Side chain by side chain: a minibinder for a Streptomyces DUF5753 protein

The surface this binder covers is assembled from several helices and loops of its target, a DUF5753 domain-containing protein from Streptomyces. It mixes acidic side chains and arginines with the aromatic rings of tryptophan, tyrosine and phenylalanine. The binder is an 87-residue minibinder that meets it mainly through its first helix and the following loop.

Target sequence: MSERRERERAYAAEGVVWSRLAGLLPGAEDVAEIQGCWDIGEQEAGLFRLVDRLFELGLSVDDRTRAELAVMAQQWGVWDQLATDIVDLPGFERKLRVVEGLEPVDRAGGLALVPWMRCEPCGRILALEHRHESWGALSFSPVSYVVSVPDGSGTQIVLDAEGTGAVWRALDRLTESCREAAKIDGNLWGVGGD

Starting binder: MEELLRRMFVRVENNPKLDDEAVEVFFRGLDIVKNNGKYLTDEKLIKSEEDFKKIYELLKGVNITEEEIQEFLKKLKEIQEKWRKEQ

A model of the two together, with the target as the first chain:
Amino acid sequence: MSERRERERAYAAEGVVWSRLAGLLPGAEDVAEIQGCWDIGEQEAGLFRLVDRLFELGLSVDDRTRAELAVMAQQWGVWDQLATDIVDLPGFERKLRVVEGLEPVDRAGGLALVPWMRCEPCGRILALEHRHESWGALSFSPVSYVVSVPDGSGTQIVLDAEGTGAVWRALDRLTESCREAAKIDGNLWGVGGD
Amino acid sequence: MEELLRRMFVRVENNPKLDDEAVEVFFRGLDIVKNNGKYLTDEKLIKSEEDFKKIYELLKGVNITEEEIQEFLKKLKEIQEKWRKEQ
């Protein structure tokens, strides 16, 4: 697959997620405004507006939706500005937890991990891996997304942040074991009612 | 400046329809500004007016304002000139 077609496919797939998130709002004018932001390449403004309207209307989001908002905010470079609001949105189930404001954990090579999401059933943790800059602060964009696998081996799944759709693939890797664990336990009661 | 660099990065990285040559030149320029020239070498320099034009038109195409584009290009040129004088 050519690099251009891969980027086009990822953008289109993200647009489907965007349209679903815009559809959280009950008013047609609100939905059109958020969708319009995507159509003109103003995703940052659309995310600020979407999160603001969810709060203004007192709308609850489930844990998957909260994670998708966080991933979208990260993808479009506004997670730092929206983190508190996204985490504070009212919600139901907390099987997938999104966090903000946690202290970085230093790593070798001038890197630091900032915990971001936890899949509670399986214990996997998704972190943003940043570089320490020469002036001491963390890089403003992560260099990778790291999923820690809790199998005792210290195994990590590392996704280069510059890879196409990397943050979305990181979310998939975070949650894939949760779906498998649910199948193994034979617990399908969450389907339709969770 | 850091917020502007982040916004430019994500808009260019995530837009599937941008010209590949312009994207490459932009990311090279972005690295120069982001690192304040720390790892600059002669082959990394943005030298031609055509390359600066590619950066300009690319950023205009992702709705970076004229003022923001000029701020970025000015900084890029200043860093490169300082680097040349120090060689």

Each candidate makes one mutation in the working design, the best-ranked binder so far, and is compared with it. All structures and outcomes reflect how a predictive model sees the interface, and none is a laboratory measurement.

1. The first candidate changes binder Arg11 to Lys in helix 1, where the arginine forms salt bridges with target Glu42 and Glu44. It ranks far worse and is set aside. The model cannot place this binder reliably. Since lysine is also positive, the site probably depends on arginine's longer reach or its broad, hydrogen-bonding guanidinium group.

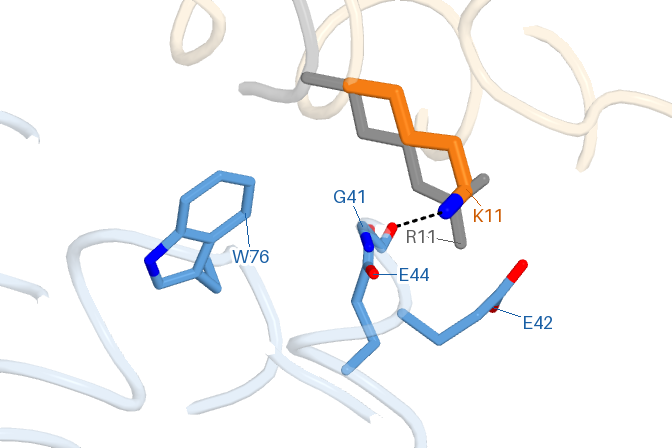
Binder Arg11 to Lys near target Glu42, Glu44 and Trp76, with the old side chain in gray, the new one in orange and target residues in blue. These views use one predicted model apiece and draw its polar contacts as dashes; only those that persist from model to model count as bonds in the text.

2. In the loop after helix 1, binder Lys17 only grazes target Arg4. Mutating Lys17 to Arg leaves the ranking essentially level, so lysine stays. The arginine brushes target Arg4 and Glu8, apparently too lightly to matter.

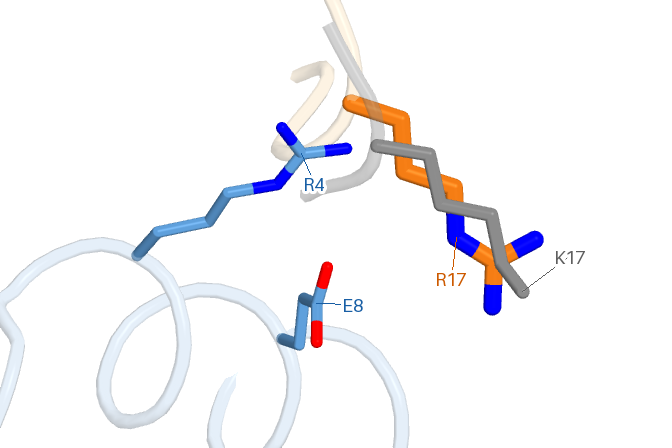
Binder Lys17 to Arg beside target Arg4 and Glu8.

3. Glu13 to Phe replaces an acid on binder helix 1 that makes marginal contact with target Glu162. The mutation is computed to be unfavorable and is dropped. The binder's placement becomes uncertain, which so faint an original contact does not explain.

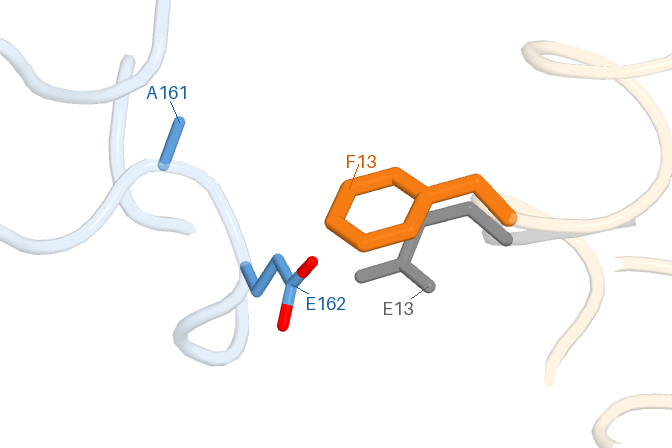
Binder Glu13 to Phe beside target Ala161 and Glu162.

4. The backbone of binder Leu18, in the loop, hydrogen-bonds to target Arg4, and this candidate changes Leu18 to Pro. It ranks far below the working design, with no dependable bound arrangement. Proline's ring restricts the backbone and may pull the loop out of the shape that this bond requires.

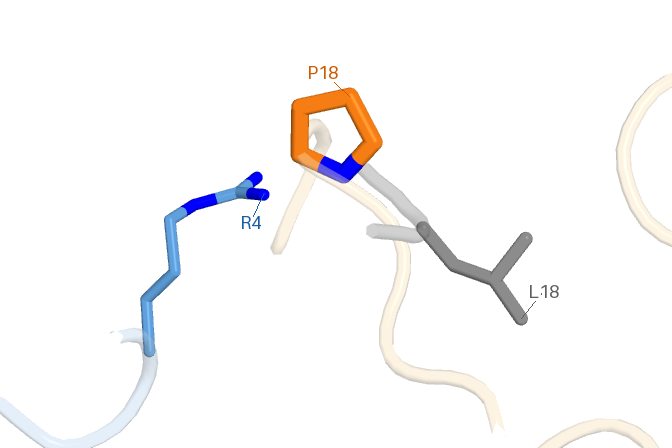
Binder Leu18 to Pro near target Arg4, with the variant overlaid on the working design's pose.

5. Val10 to Ser alters a residue of binder helix 1 that rests against target Trp76. The result is computed to be strongly unfavorable, and the model no longer settles on a position for the binder. A small polar serine is probably a poor substitute for valine's hydrocarbon surface against the indole ring.

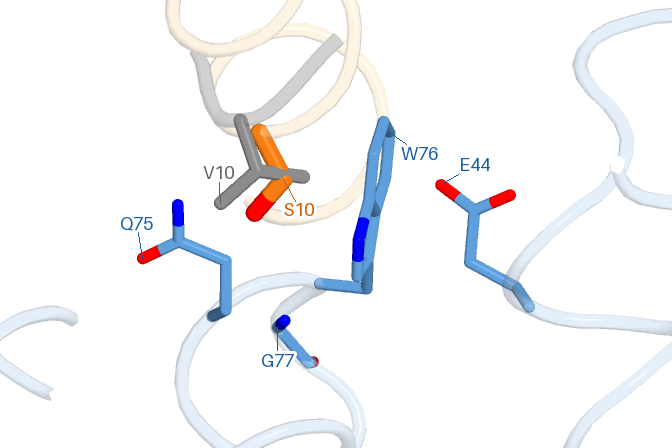
Binder Val10 to Ser among target Glu44, Gln75, Trp76 and Gly77.

6. Binder Arg11, the partner of target Glu42 and Glu44, is varied again with Arg11 to Tyr. This candidate ranks far worse. Its docking is unreliable, plausibly because tyrosine offers bulk but no charge for the acids. Taken with the lysine result, this suggests that both charge and geometry matter here.

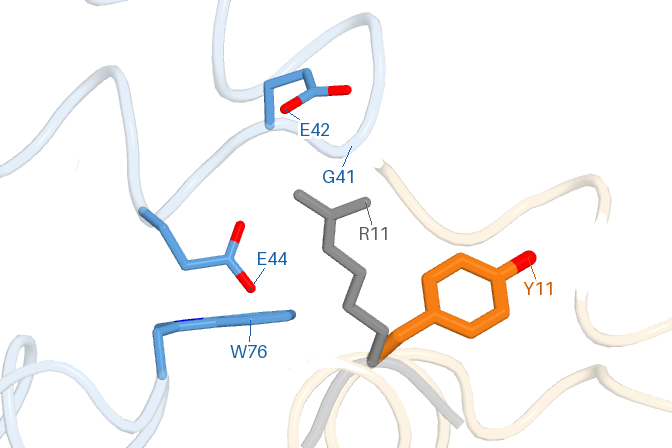
Binder Arg11 to Tyr, overlaid on the working design's pose, near target Glu42, Glu44 and Trp76.

7. From a later loop, binder Asn63 hydrogen-bonds to the backbone of target Ile40. Changing Asn63 to Lys is computed to be highly unfavorable. No trustworthy complex emerges. Lysine can donate hydrogen bonds, but it may be too long and flexible to replace the short amide.

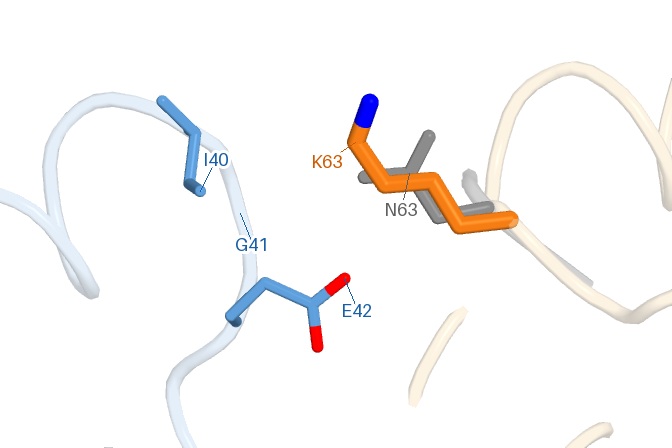
Binder Asn63 to Lys beside target Ile40, Gly41 and Glu42.

8. Lys17 to Phe puts an aromatic ring at the binder loop position that skims target Arg4. The candidate ranks far better and becomes the working design. Phe17 lies against target Glu8 and Tyr11. Elsewhere, binder Asp20 gains a salt bridge with target Arg4, and binder Lys34 no longer sits close to the like charge of target Arg131. The ring probably supplies packing against this target helix that neither lysine nor arginine achieves, and the accompanying shifts may help too.

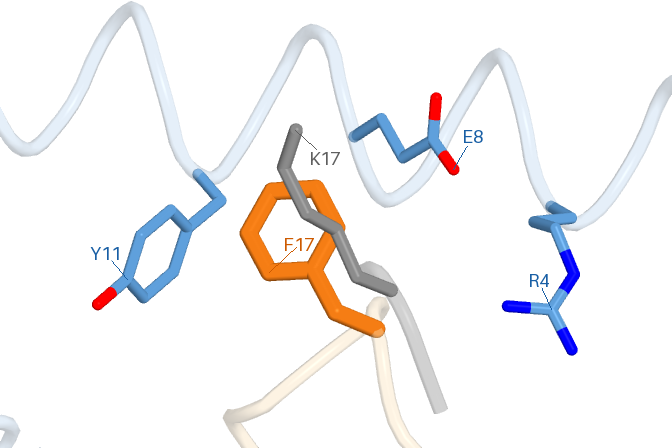
Binder Lys17 to Phe with target Arg4, Glu8 and Tyr11.

9. With Phe17 in place, Leu5 to Thr changes a residue of binder helix 1 that lightly touches target Phe140. It ranks worse, and leucine is retained. Threonine makes no consistent contact with the target, suggesting that even leucine's glancing hydrophobic contact is useful. Threonine's lower preference for helices could also contribute.

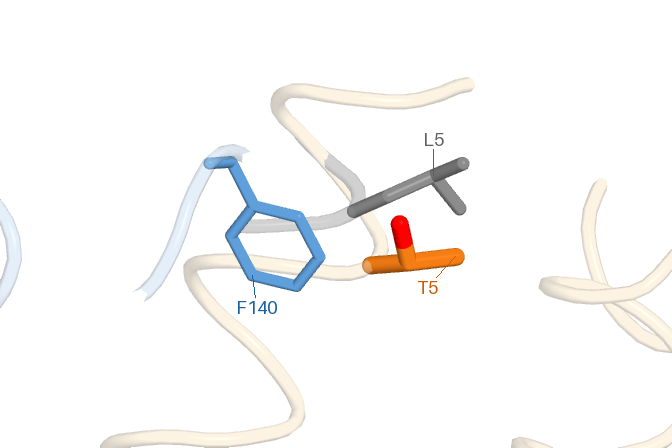
Binder Leu5 to Thr beside target Phe140.

10. Asn63 to Ile puts a hydrocarbon where the binder's amide bonds to the backbone of target Ile40. The mutation is computed to be strongly unfavorable. Isoleucine merely brushes target Ile40 and Glu42. Binder Phe9 gains packing against target Phe140, but binder Arg6 and Arg7 lose theirs against target Gly77 and Glu44, respectively. A side chain unable to hydrogen-bond may release this loop and let the binder shift.

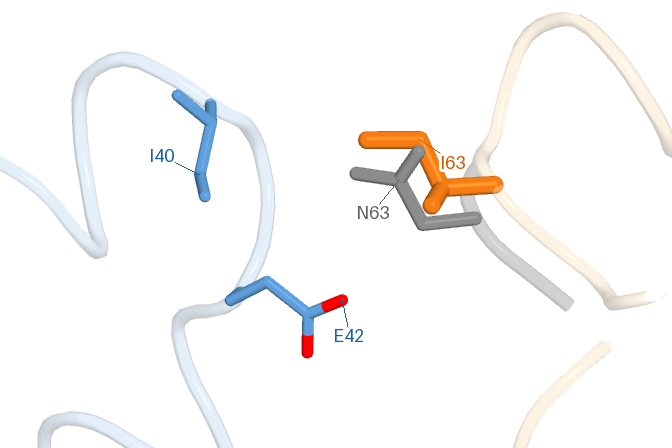
Binder Asn63 to Ile near target Ile40 and Glu42.

11. In helix 1, binder Arg6 lies against target Gly77 and forms a salt bridge with target Asp80. With Arg6 to Pro, the design ranks much worse. Proline contacts target Phe140 but keeps neither of those interactions. The likely costs are the missing charge and a strained helix, since proline lacks a backbone NH for helical hydrogen bonding.

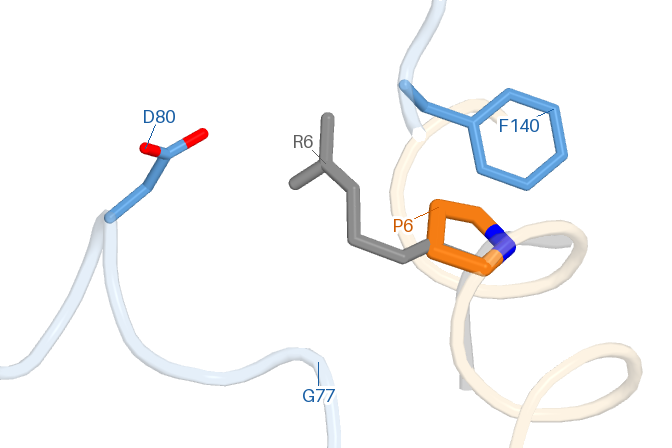
Binder Arg6 to Pro with target Gly77, Asp80 and Phe140.

12. The next mutation is Asn14 to Thr in binder helix 1. The asparagine hydrogen-bonds to the backbone of target Gln75 and nestles against that residue and Trp76. The candidate ranks far worse, and its position on the target is unresolved. Although polar, threonine is shorter and branched, and probably cannot reproduce the amide's bond and fit.

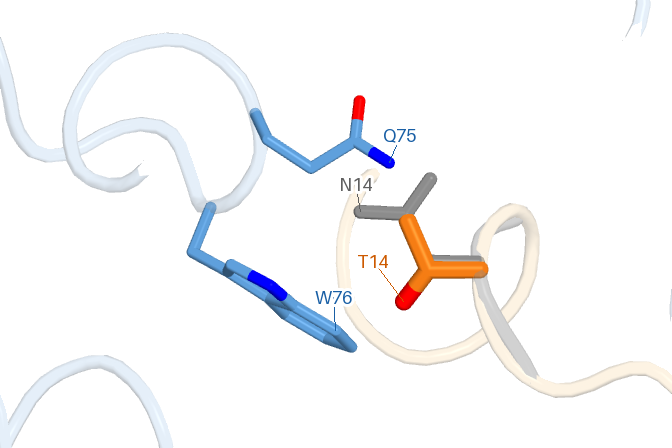
Binder Asn14 to Thr near target Gln75 and Trp76, with the variant superimposed on the working design's pose.

13. Val10 to Asn revisits the binder's contact with target Trp76. The computed effect is very unfavorable, and the model finds no convincing way to seat the binder. Serine and asparagine differ in size but fare alike, which points to a need for nonpolar surface here.

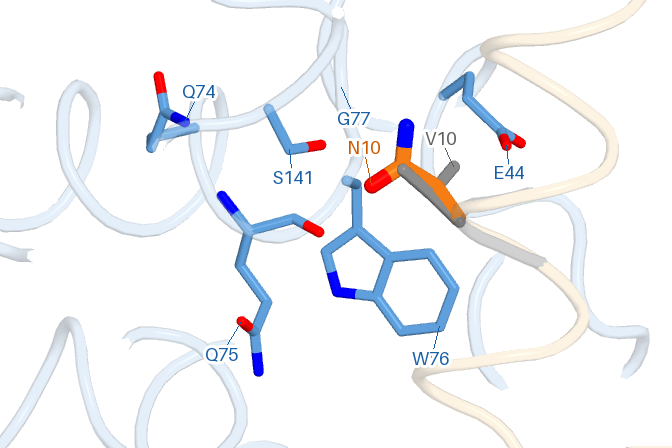
Binder Val10 to Asn amid target residues including Glu44, Gln75, Trp76 and Ser141.

14. Asn63 to Asp exchanges the binder amide that bonds to target Ile40 for a carboxylate of similar shape. It ranks far worse. The complex cannot be modelled with confidence. If asparagine donates its hydrogen bond to a backbone carbonyl, aspartate cannot do the same, and nearby target Glu42 may also repel it.

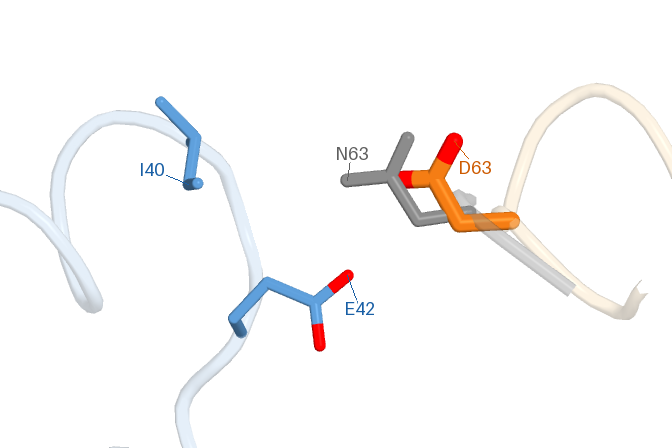
Binder Asn63 to Asp near target Ile40 and Glu42.

15. Arg6 to Lys changes the binder helix 1 residue that contacts target Gly77 and pairs with Asp80. This mutation is computed to be favorable and joins Phe17 in the working design. Lysine keeps both interactions and also packs against target Phe140, as binder Phe9 now does, while binder Arg11 loses its salt bridge to target Glu42. The slimmer side chain may let the helix settle around Phe140 without giving up the charge pair, as proline does.

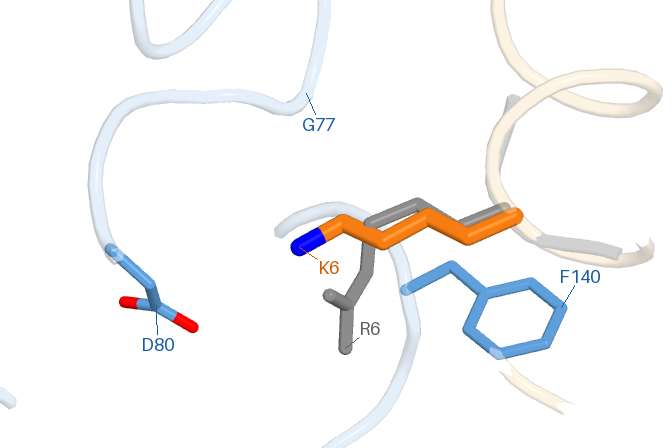
Binder Arg6 to Lys with target Gly77, Asp80 and Phe140.

16. Asn63 to Thr places a hydroxyl group at the binder's link to the backbone of target Ile40. The candidate ranks far worse and is not kept. Threonine only skims target Ile40, Gly41 and Glu42, although binder Arg11 regains its salt bridge with Glu42. Together with lysine, isoleucine and aspartate, it suggests that this position needs a hydrogen-bond donor with asparagine's particular reach.

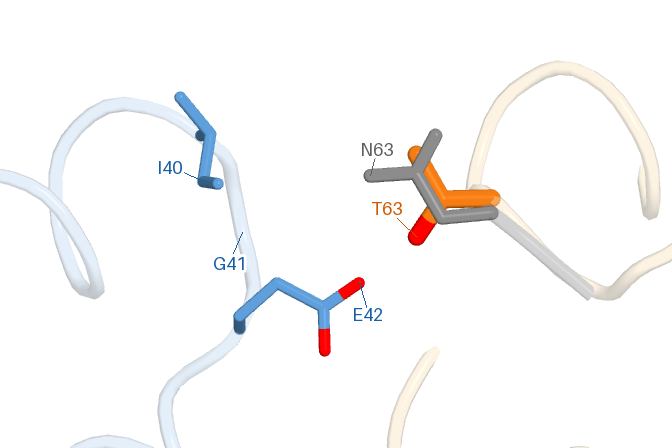
Binder Asn63 to Thr beside target Ile40, Gly41 and Glu42.

The best design overall carries Lys17 to Phe and Arg6 to Lys. It ranks far better than the start, and its interface is predicted with confidence.

Final binder: MEELLKRMFVRVENNPFLDDEAVEVFFRGLDIVKNNGKYLTDEKLIKSEEDFKKIYELLKGVNITEEEIQEFLKKLKEIQEKWRKEQ

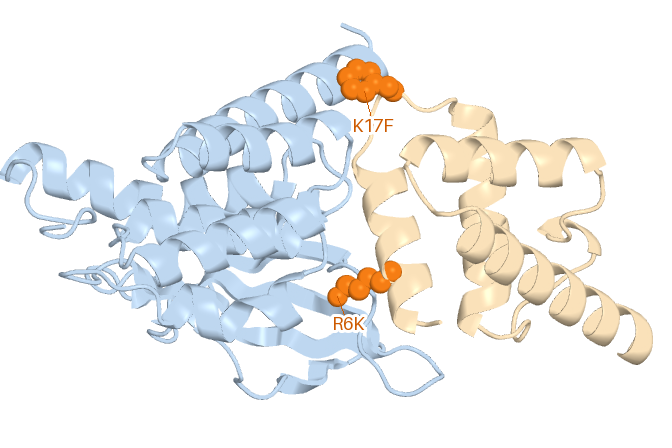
The whole final complex, with the target in pale blue, the binder in pale orange and the side chains that differ from the start as orange spheres.

The predictions favor a binder whose first helix matches the target's alternating acidic and aromatic surface. Binder position 6 suits a positive charge facing target Asp80, with lysine ahead of arginine, whereas position 11 suits arginine facing target Glu44. The same conservative exchange can therefore go either way. Along this helix, the models also favor nonpolar Val10 against target Trp76, Leu5 beside target Phe140, and the Asn14 amide at the backbone of target Gln75. Binder Arg7 and Phe9 add packing, though neither is varied here.

In the binder's loops, the predictions favor an aromatic ring at position 17, which joins Pro16 against target Glu8 and Tyr11, a backbone at position 18 that can bond to target Arg4, and asparagine at position 63 for the backbone of target Ile40. They disfavor proline at binder positions 6 and 18, polar replacements at 5 and 10, phenylalanine at 13, and every tested substitute for Arg11, Asn14 and Asn63.